# Mutating an antibody Fv against a phage tail assembly chaperone-like protein

The target was a phage tail assembly chaperone-like domain-containing protein from Sinirhodobacter populi, possibly just one domain of it. The site lay across helices and neighbouring loops in its C-terminal half.

Target sequence: MIRASIYDANGAIIAVGLYPNAETLALNVPAGGGWIEGHVNPNSVYVADGNVVVRPDRPTACHVWDWSALTWVEDAGATASVWSALRAERDRRLDASDKYTAPDYPQTDEQRIARLAYRQDLRDLPENTVDPCNPDWPELPSQ

Starting Fv: VH: EVQLVESGGGLVQPGGSLRLSCAASGFTFSRRSISWVRQAPGKGLEWVSVISKNGKTKYADSVKGRFTISRHNSKNTLYLQMNSLRAEDTAVYYCARGSEEAGVWGQGTTVTVSS VL: DIVMTQSPSFLSASVGDRVTITCRASQGISSTYLAWYQQKPGKAPKLLIYAADKLESGVPSRFSGSGSGTEFTLTISSLQPEDFATYYCQQDENPPPLTFGQGTKLEIK

The predicted pose of the binder on its target:
């Protein structure tokens, strides 16, 4: 039995398994592809010139792997998802700070002013963010 | 009242330079991102550049390397330095503040790039 | 980047007509971040509709907006002489850049 990882013409690992012999293994290899002995994680490598190469770290959540360029590229769909996640987290932080808006919450006038300013910075965050993969989150005031 | 007032437009030859200004009032300028948007004669609105409250910038591909956006927070003023100007940069230039609440635009300043 | 496409690009209509302008986004967007602007020659764009269907203060009630996902509409229920202008949709969900439709020029016959 051969422990093998099969890759396609782009260098993507498409199958990992046990094969009875090299003849059977070769029947599973797509045009322009190949195989390597052993099992590799398809999500962490690519194959170039018959060699397994570890992918570099994803630069940001706005990037996806481009199989034709063999590198991370910025992607509009991934970026849109990051914008959605940013707004969802902003809303969660607004919810977590709602208590500071109550008329009877025990706080000084200075604390209330700072906390309301923090909440306004949260409301403004999407339009003030140039790069959603590196947002400038407002900090909750001390105390 | 929130206001944005552009200035610095004019006639300039190709390859020349021009600096636009945008005076802001009625809001906390230092806490907001501000953009430049332009409109060539008879054309639609084209985003040009943005600067965040923390000085992070982005540019449209058509102006990268030639235009520089900046801000002077104590003067409540946004700038656009335009170098290596081309005929296709001829437009009315607006400064604009986008908002989930409401957008704010200036009246525009006209830049004409012509021999 | 999200592409906003308006149709029609040019429209000629008579006073009293009902006019509909469509804006299509290349991917789904929240209606919260969709706006409509009116621009008259020589003037800055003026906000008409925000959050897809909410009328800006001081805008006549003959203007209305609707839509969700990838398709949004601006409707003028009874066209007036002062309504000839160019109309733009704009999305702000994925700033920057601010993304505008190419515009719809409305002329009155």

All structures and binding outcomes here were computed, and none was measured. HC and LC mark the antibody's heavy and light chains, each numbered sequentially. Each variant was compared with the parent sequence, meaning the best design up to that point.

## HC Glu100Ala, LC Pro95Leu, LC Pro96Trp

HC Glu100 formed a salt bridge with target Arg90 and a backbone hydrogen bond to target Glu127. LC Pro95 lay against target Trp83, and LC Pro96 against target Val130. Introducing the three mutations raised predicted affinity, and they were carried forward.

HC Ala100 gave up the salt bridge, while LC Leu95 kept proline's contacts. LC Trp96 still covered Val130 and added a hydrogen bond to the target's Thr129 backbone. An indole offers both a broad surface and a donor, which may have helped, but no mutation was isolated.

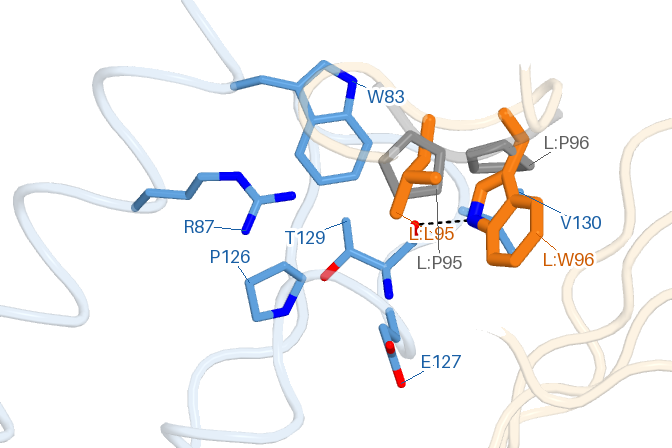
LC Pro95Leu and Pro96Trp near target Trp83, Thr129 and Val130, with old side chains gray, new ones orange and target residues blue. The close-ups each come from a single predicted structure, whose polar contacts are dashed; some don't hold up in repeat predictions, and the text doesn't count them.

## HC Arg32Gly, HC Lys53Arg, LC Leu95Asp

HC Arg32 rested on target Asp124 and paired with Glu127, HC Lys53 grazed target Asp121 and Asn128, and LC Leu95 contacted target Trp83. These mutations made for a far worse predicted binder, with no reliable pose. Stripping away a long side chain and putting charge beside Trp83 were both plausible causes.

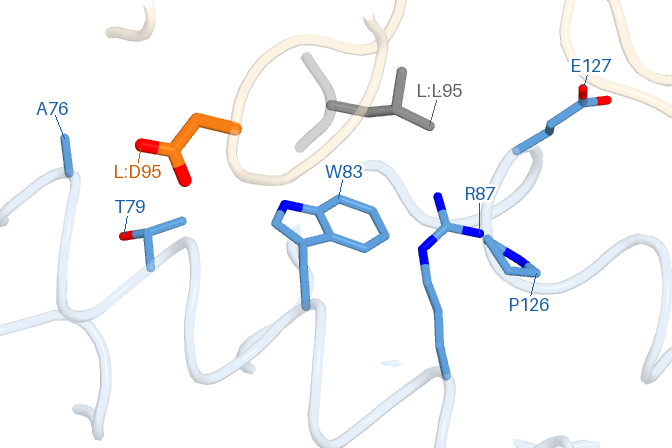
LC Leu95Asp, overlaid on the parent's pose, near target Trp83 and Arg87.

## HC Ser99Trp

HC Ser99 hydrogen-bonded through its backbone to target Glu127. Swapped into the parent sequence, tryptophan left predicted binding about the same and was not kept. It only brushed Glu127, and HC Lys56 lost its salt bridge to target Asp136. The extra bulk apparently found little to grip.

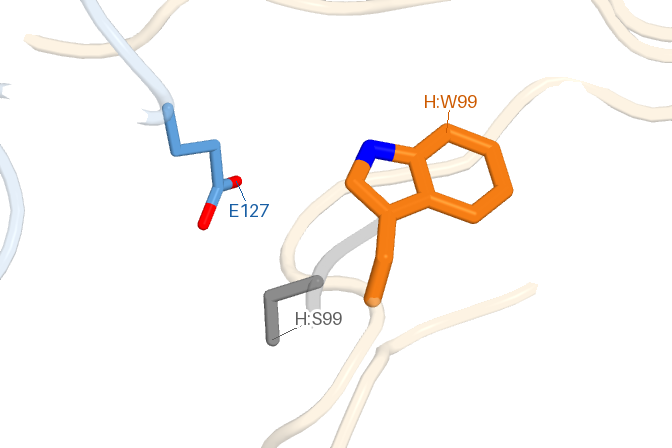
HC Ser99Trp beside target Glu127.

## HC Ser52Gly, LC Tyr33Ile, LC Glu93Leu

HC Ser52 lightly touched target Asn128 and Val130. LC Tyr33 and the LC Glu93 backbone both hydrogen-bonded to target Arg87, which the tyrosine also leaned on. With these mutations in place, the binder was predicted to fall far short of the parent and could not be placed confidently. Losing the aromatic ring or loosening CDR-H2 with glycine might have been responsible.

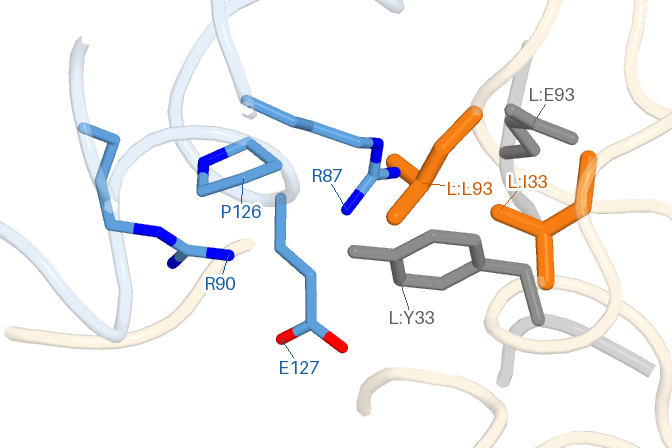
LC Glu93Leu and Tyr33Ile, overlaid on the parent's pose, near target Arg87 and Arg90.

## HC Arg32Tyr

HC Arg32 spanned target Asp124 and Glu127. The tyrosine variant came out likely on par with the parent in the predictions, so arginine stayed. Tyr32 packed against Asp124 and hydrogen-bonded to it. HC Ser99 lost its bond to Glu127, but HC Arg97 picked up a salt bridge there, perhaps compensating.

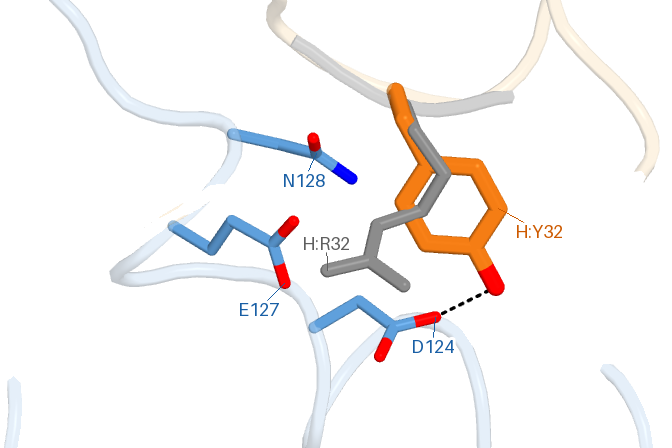
HC Arg32Tyr with target Asp124, Glu127 and Asn128.

## HC Lys58Asn, HC Ser99Asn, LC Trp96Leu

HC Lys58 and LC Trp96 both pressed on target Val130, with Trp96 also bonding to the Thr129 backbone. HC Ser99 bonded to target Glu127. Put simply, this variant was expected to stick far less tightly, and no dependable complex emerged. Shortening side chains around Val130 may have removed important packing, though the mutations could not be separated.

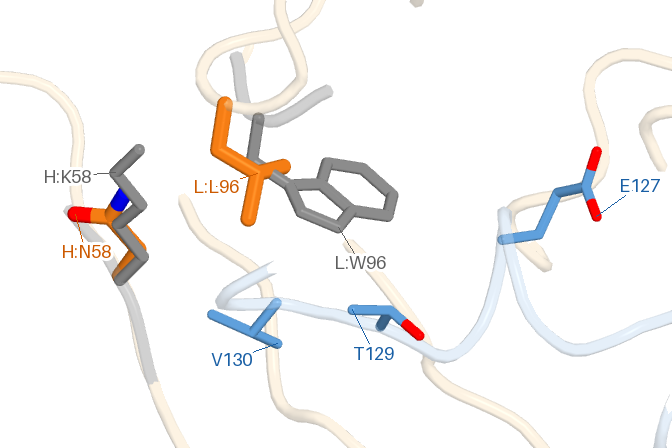
LC Trp96Leu and HC Lys58Asn near target Thr129 and Val130.

## HC Arg32Ser, HC Ser33Asp, HC Ser99Leu

HC Arg32 contacted target Asp124 and Glu127, HC Ser33 hydrogen-bonded to the Glu127 backbone and Asn128, and HC Ser99 bonded to Glu127. Introducing these mutations sharply lowered predicted affinity and left the pose uncertain. Removing a positive charge while adding a negative one probably suited this acidic stretch poorly.

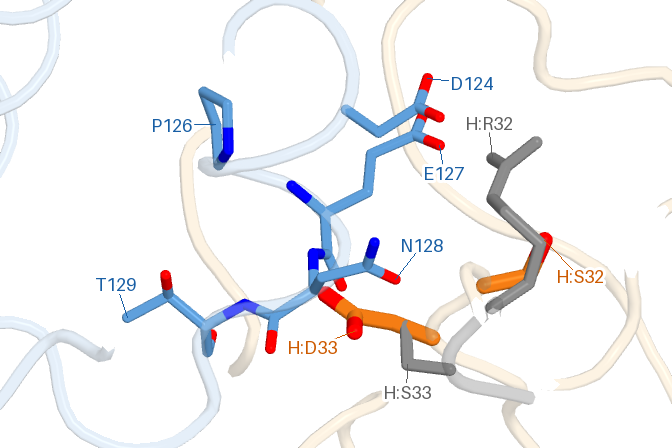
HC Arg32Ser and Ser33Asp, overlaid on the parent's pose, near target Asp124, Glu127 and Asn128.

## HC Arg32Met

Methionine replaced the arginine that touched target Asp124 and paired with Glu127. It made for an essentially unchanged binder in the model and was not adopted. Met32 still lay against Asp124, although the salt bridge went, along with HC Val50's packing on target Val130 and HC Ser99's bond to Glu127. Together with tyrosine, this suggested that a sizeable side chain could do without the charge.

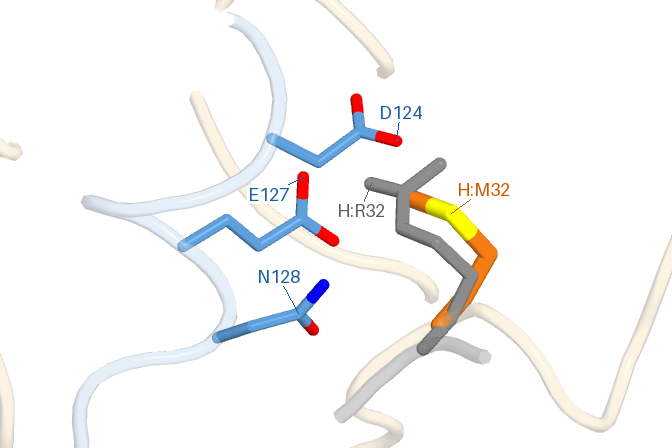
HC Arg32Met with target Asp124, Glu127 and Asn128.

## LC Thr32Glu

LC Thr32, in CDR-L1, had no persistent contact with the target. Swapped into the parent sequence, glutamate boosted predicted binding and was retained. It made no lasting contact either, and HC Val50 came off target Val130, so the contacts did not explain the gain.

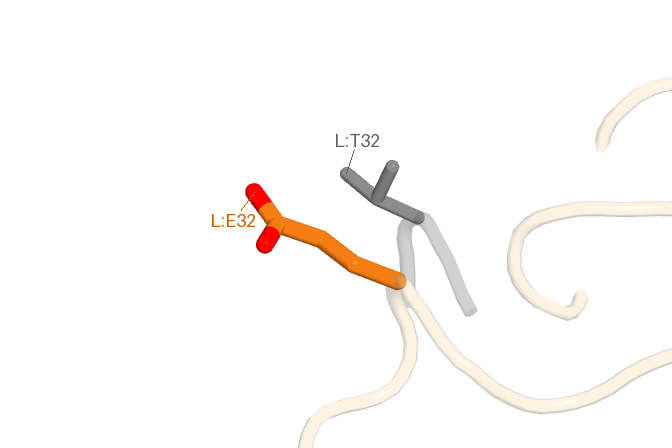
LC Thr32Glu, with no target residue close enough to draw.

## LC Tyr33Phe, LC Leu95Pro

LC Tyr33 sat against target Arg87, and LC Leu95 against target Trp83. With both mutations in place, the binder underperformed the parent in the predictions.

The new residues kept those partners, and CDR-H2 gained packing on target Val130 and Asp136. However, HC Lys56 lost its salt bridge to Asp136, HC Arg32 left target Asp124, and LC Trp96 left target Glu127. Proline's constrained backbone may have changed how the Fv sat.

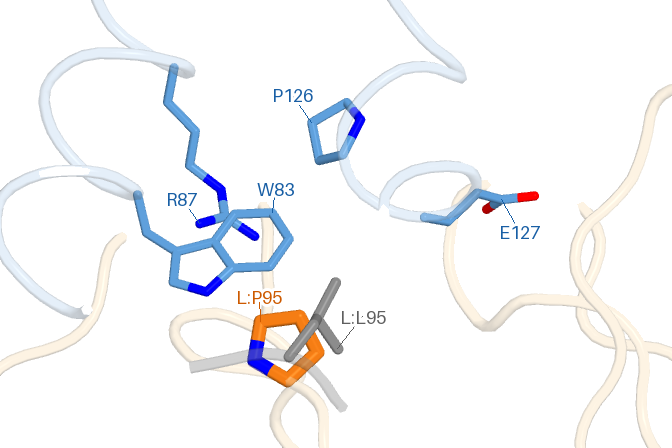
LC Leu95Pro near target Trp83 and Arg87.

## HC Gly98Asp

HC Gly98, in CDR-H3, only skimmed target Glu127. The aspartate variant was predicted to be far looser than the parent, with no trustworthy pose. A carboxylate here may have repelled Glu127, or the loop may have needed glycine's small size and flexibility.

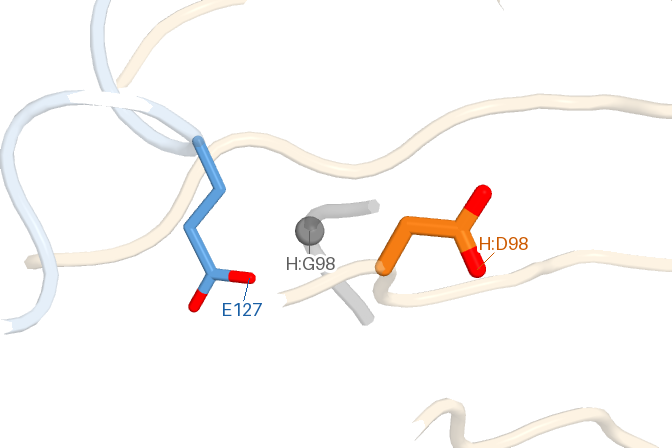
HC Gly98Asp, overlaid on the parent's pose, beside target Glu127.

## HC Arg32Lys, HC Ala100Arg, LC Leu95Pro

HC Arg32 now paired with both target Asp124 and Glu127, HC Ala100 had no stable contact, and LC Leu95 touched target Trp83. In short, the variant was expected to stick less tightly and was dropped.

HC Lys32 paired only with Asp124, HC Arg100 reached Glu127 and the target's Arg123 backbone, and LC Pro95 stayed on Trp83. Hydrogen bonds from HC Arg31 and Ser33 were lost or rearranged, and the salt bridge from HC Lys56 to target Asp136 broke again. Proline was common to both of these weaker variants, making it a suspect without proving the case.

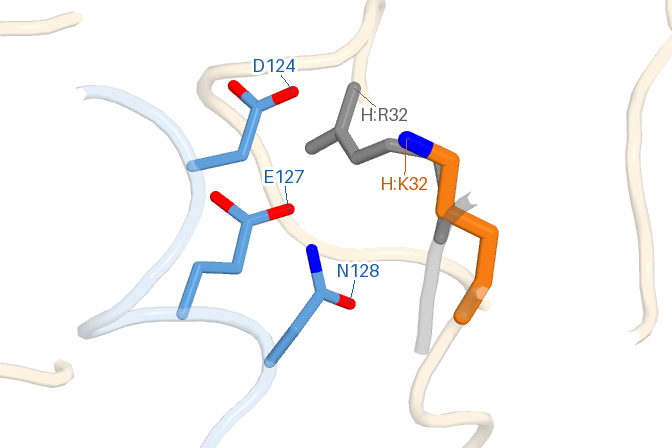
HC Arg32Lys with target Asp124, Glu127 and Asn128.

## HC Ser33Asn

HC Ser33 hydrogen-bonded to target Asn128 and the Glu127 backbone. Introducing asparagine greatly lowered predicted affinity, and the model found no convincing pose. Asparagine can also hydrogen-bond, so the likely problem was size or geometry so close to the target's main chain.

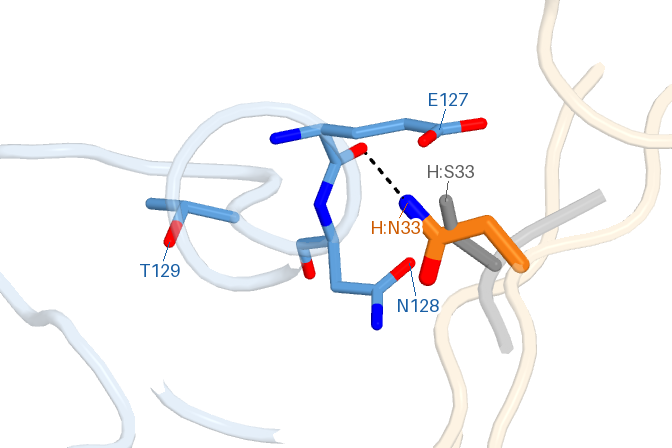
HC Ser33Asn against target Glu127, Asn128 and Thr129.

## LC Tyr33Phe, LC Glu93Leu, LC Asn94Arg

LC Tyr33 and Glu93 contacted target Arg87. LC Asn94 lay along the target helix, bonding to the Ala76 and Ala80 backbones and touching Thr79 and Trp83. The trio made for a better predicted binder and became the parent sequence.

The pose shifted. LC Phe33 moved onto Ala80 and Trp83, while LC Leu93 covered Ala76, Thr79 and Ala80. LC Arg94 lay against Trp83 and hydrogen-bonded to the target backbone at Pro126 and Thr129. CDR-H2 traded some contacts, and CDR-H1 lost some.

Nonpolar side chains plausibly suited the alanine-rich helix face, with arginine long enough to reach the carbonyls beyond. Phe33 and Leu93 had each appeared in a weaker variant, so the combination probably mattered.

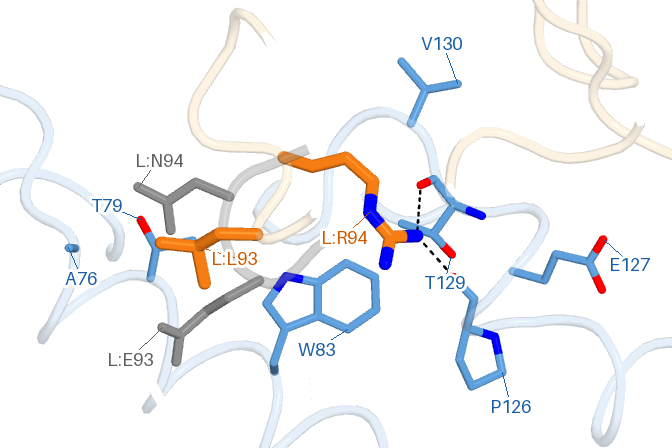
LC Asn94Arg and Glu93Leu, with the old binder overlaid on the new pose, near target Ala76, Trp83, Pro126 and Thr129.

## HC Arg32Lys, HC Glu101Asn

HC Arg32 paired with target Glu127, while HC Glu101 had no consistent partner. Swapped into the parent sequence, the pair improved predicted binding and was kept.

HC Lys32 paired with target Asp124 instead, HC Asn101 made no regular contact, and HC Ser99 gained packing on target Val130. Shedding a negative charge may have helped against this acidic surface. Lysine had also featured in a weaker variant, so it could not take the credit alone.

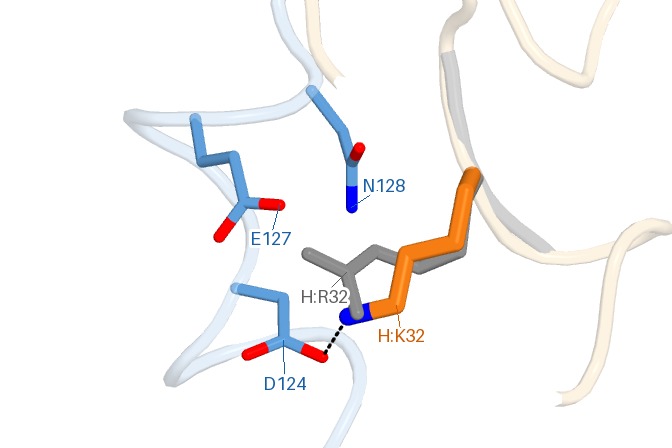
HC Arg32Lys with target Asp124, Glu127 and Asn128.

## HC Arg31Thr, HC Ser52Trp, LC Arg94Phe

HC Arg31 paired with target Asp121 and bonded to Asn128, HC Ser52 touched target Val130, and LC Arg94 linked target Trp83 with the Pro126 and Thr129 backbones. With these mutations in place, the binder was predicted to trail the parent badly, and its pose was unresolved. Threonine could not form the salt bridge, phenylalanine lacked arginine's donors, and tryptophan may have crowded Val130. Any of these could have contributed.

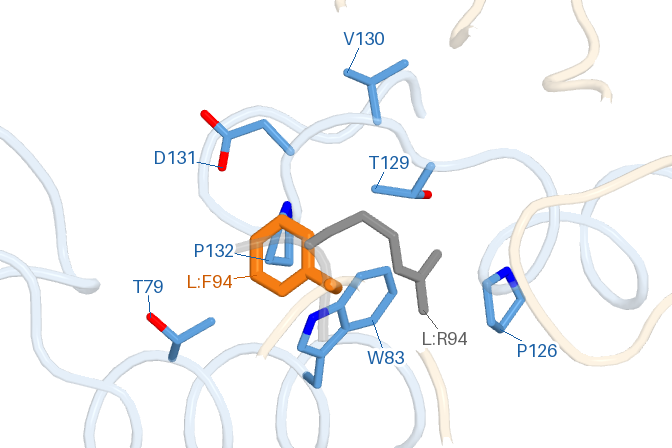
LC Arg94Phe near target Trp83, Pro126 and Thr129.

## The resulting Fv and the target's preferences

The best design was the variant that added HC Arg32Lys and Glu101Asn. It also carried HC Glu100Ala and LC Thr32Glu, Tyr33Phe, Glu93Leu, Asn94Arg, Pro95Leu and Pro96Trp. Its predicted binding was far better than the start's, with a confidently modelled interface.

Final Fv: VH: EVQLVESGGGLVQPGGSLRLSCAASGFTFSRKSISWVRQAPGKGLEWVSVISKNGKTKYADSVKGRFTISRHNSKNTLYLQMNSLRAEDTAVYYCARGSANAGVWGQGTTVTVSS VL: DIVMTQSPSFLSASVGDRVTITCRASQGISSEFLAWYQQKPGKAPKLLIYAADKLESGVPSRFSGSGSGTEFTLTISSLQPEDFATYYCQQDLRLWPLTFGQGTKLEIK

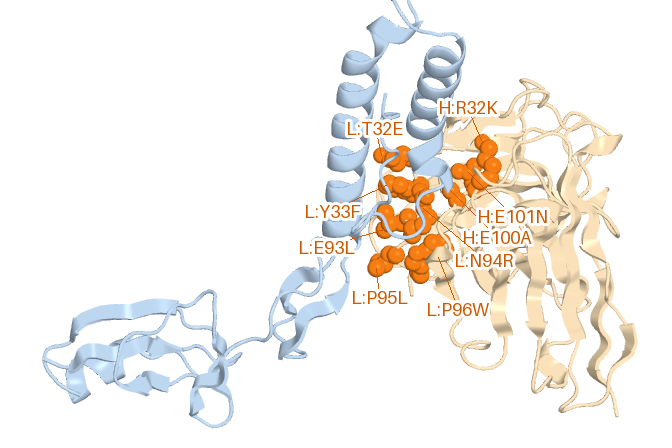
The final complex, with the target pale blue, the binder pale orange and side chains that differ from the start as orange spheres.

On the target's Ala76 to Trp83 helix face, the predictions favored nonpolar LC Phe33, Leu93 and Leu95, with LC Arg94 reaching across to the Pro126 and Thr129 backbones. LC Glu32 ended up paired with target Arg87. Around target Val130, they favored a large aromatic at LC 96 alongside HC Val50, Ser52, Lys58 and Ser99.

The target's acidic residues were met by basic ones: HC Arg31 and Lys53 at Asp121, HC Lys32 at Asp124, and HC Lys56 at Asp136. HC 32 also tolerated sizeable neutral side chains.

The clearest things to avoid, according to the predictions, were asparagine in place of the small HC Ser33 and aspartate in place of HC Gly98. Proline or aspartate at LC 95, very small residues at HC 32, and replacing HC Ser52 or LC Trp96 also looked unfavorable, though only in combination with other mutations.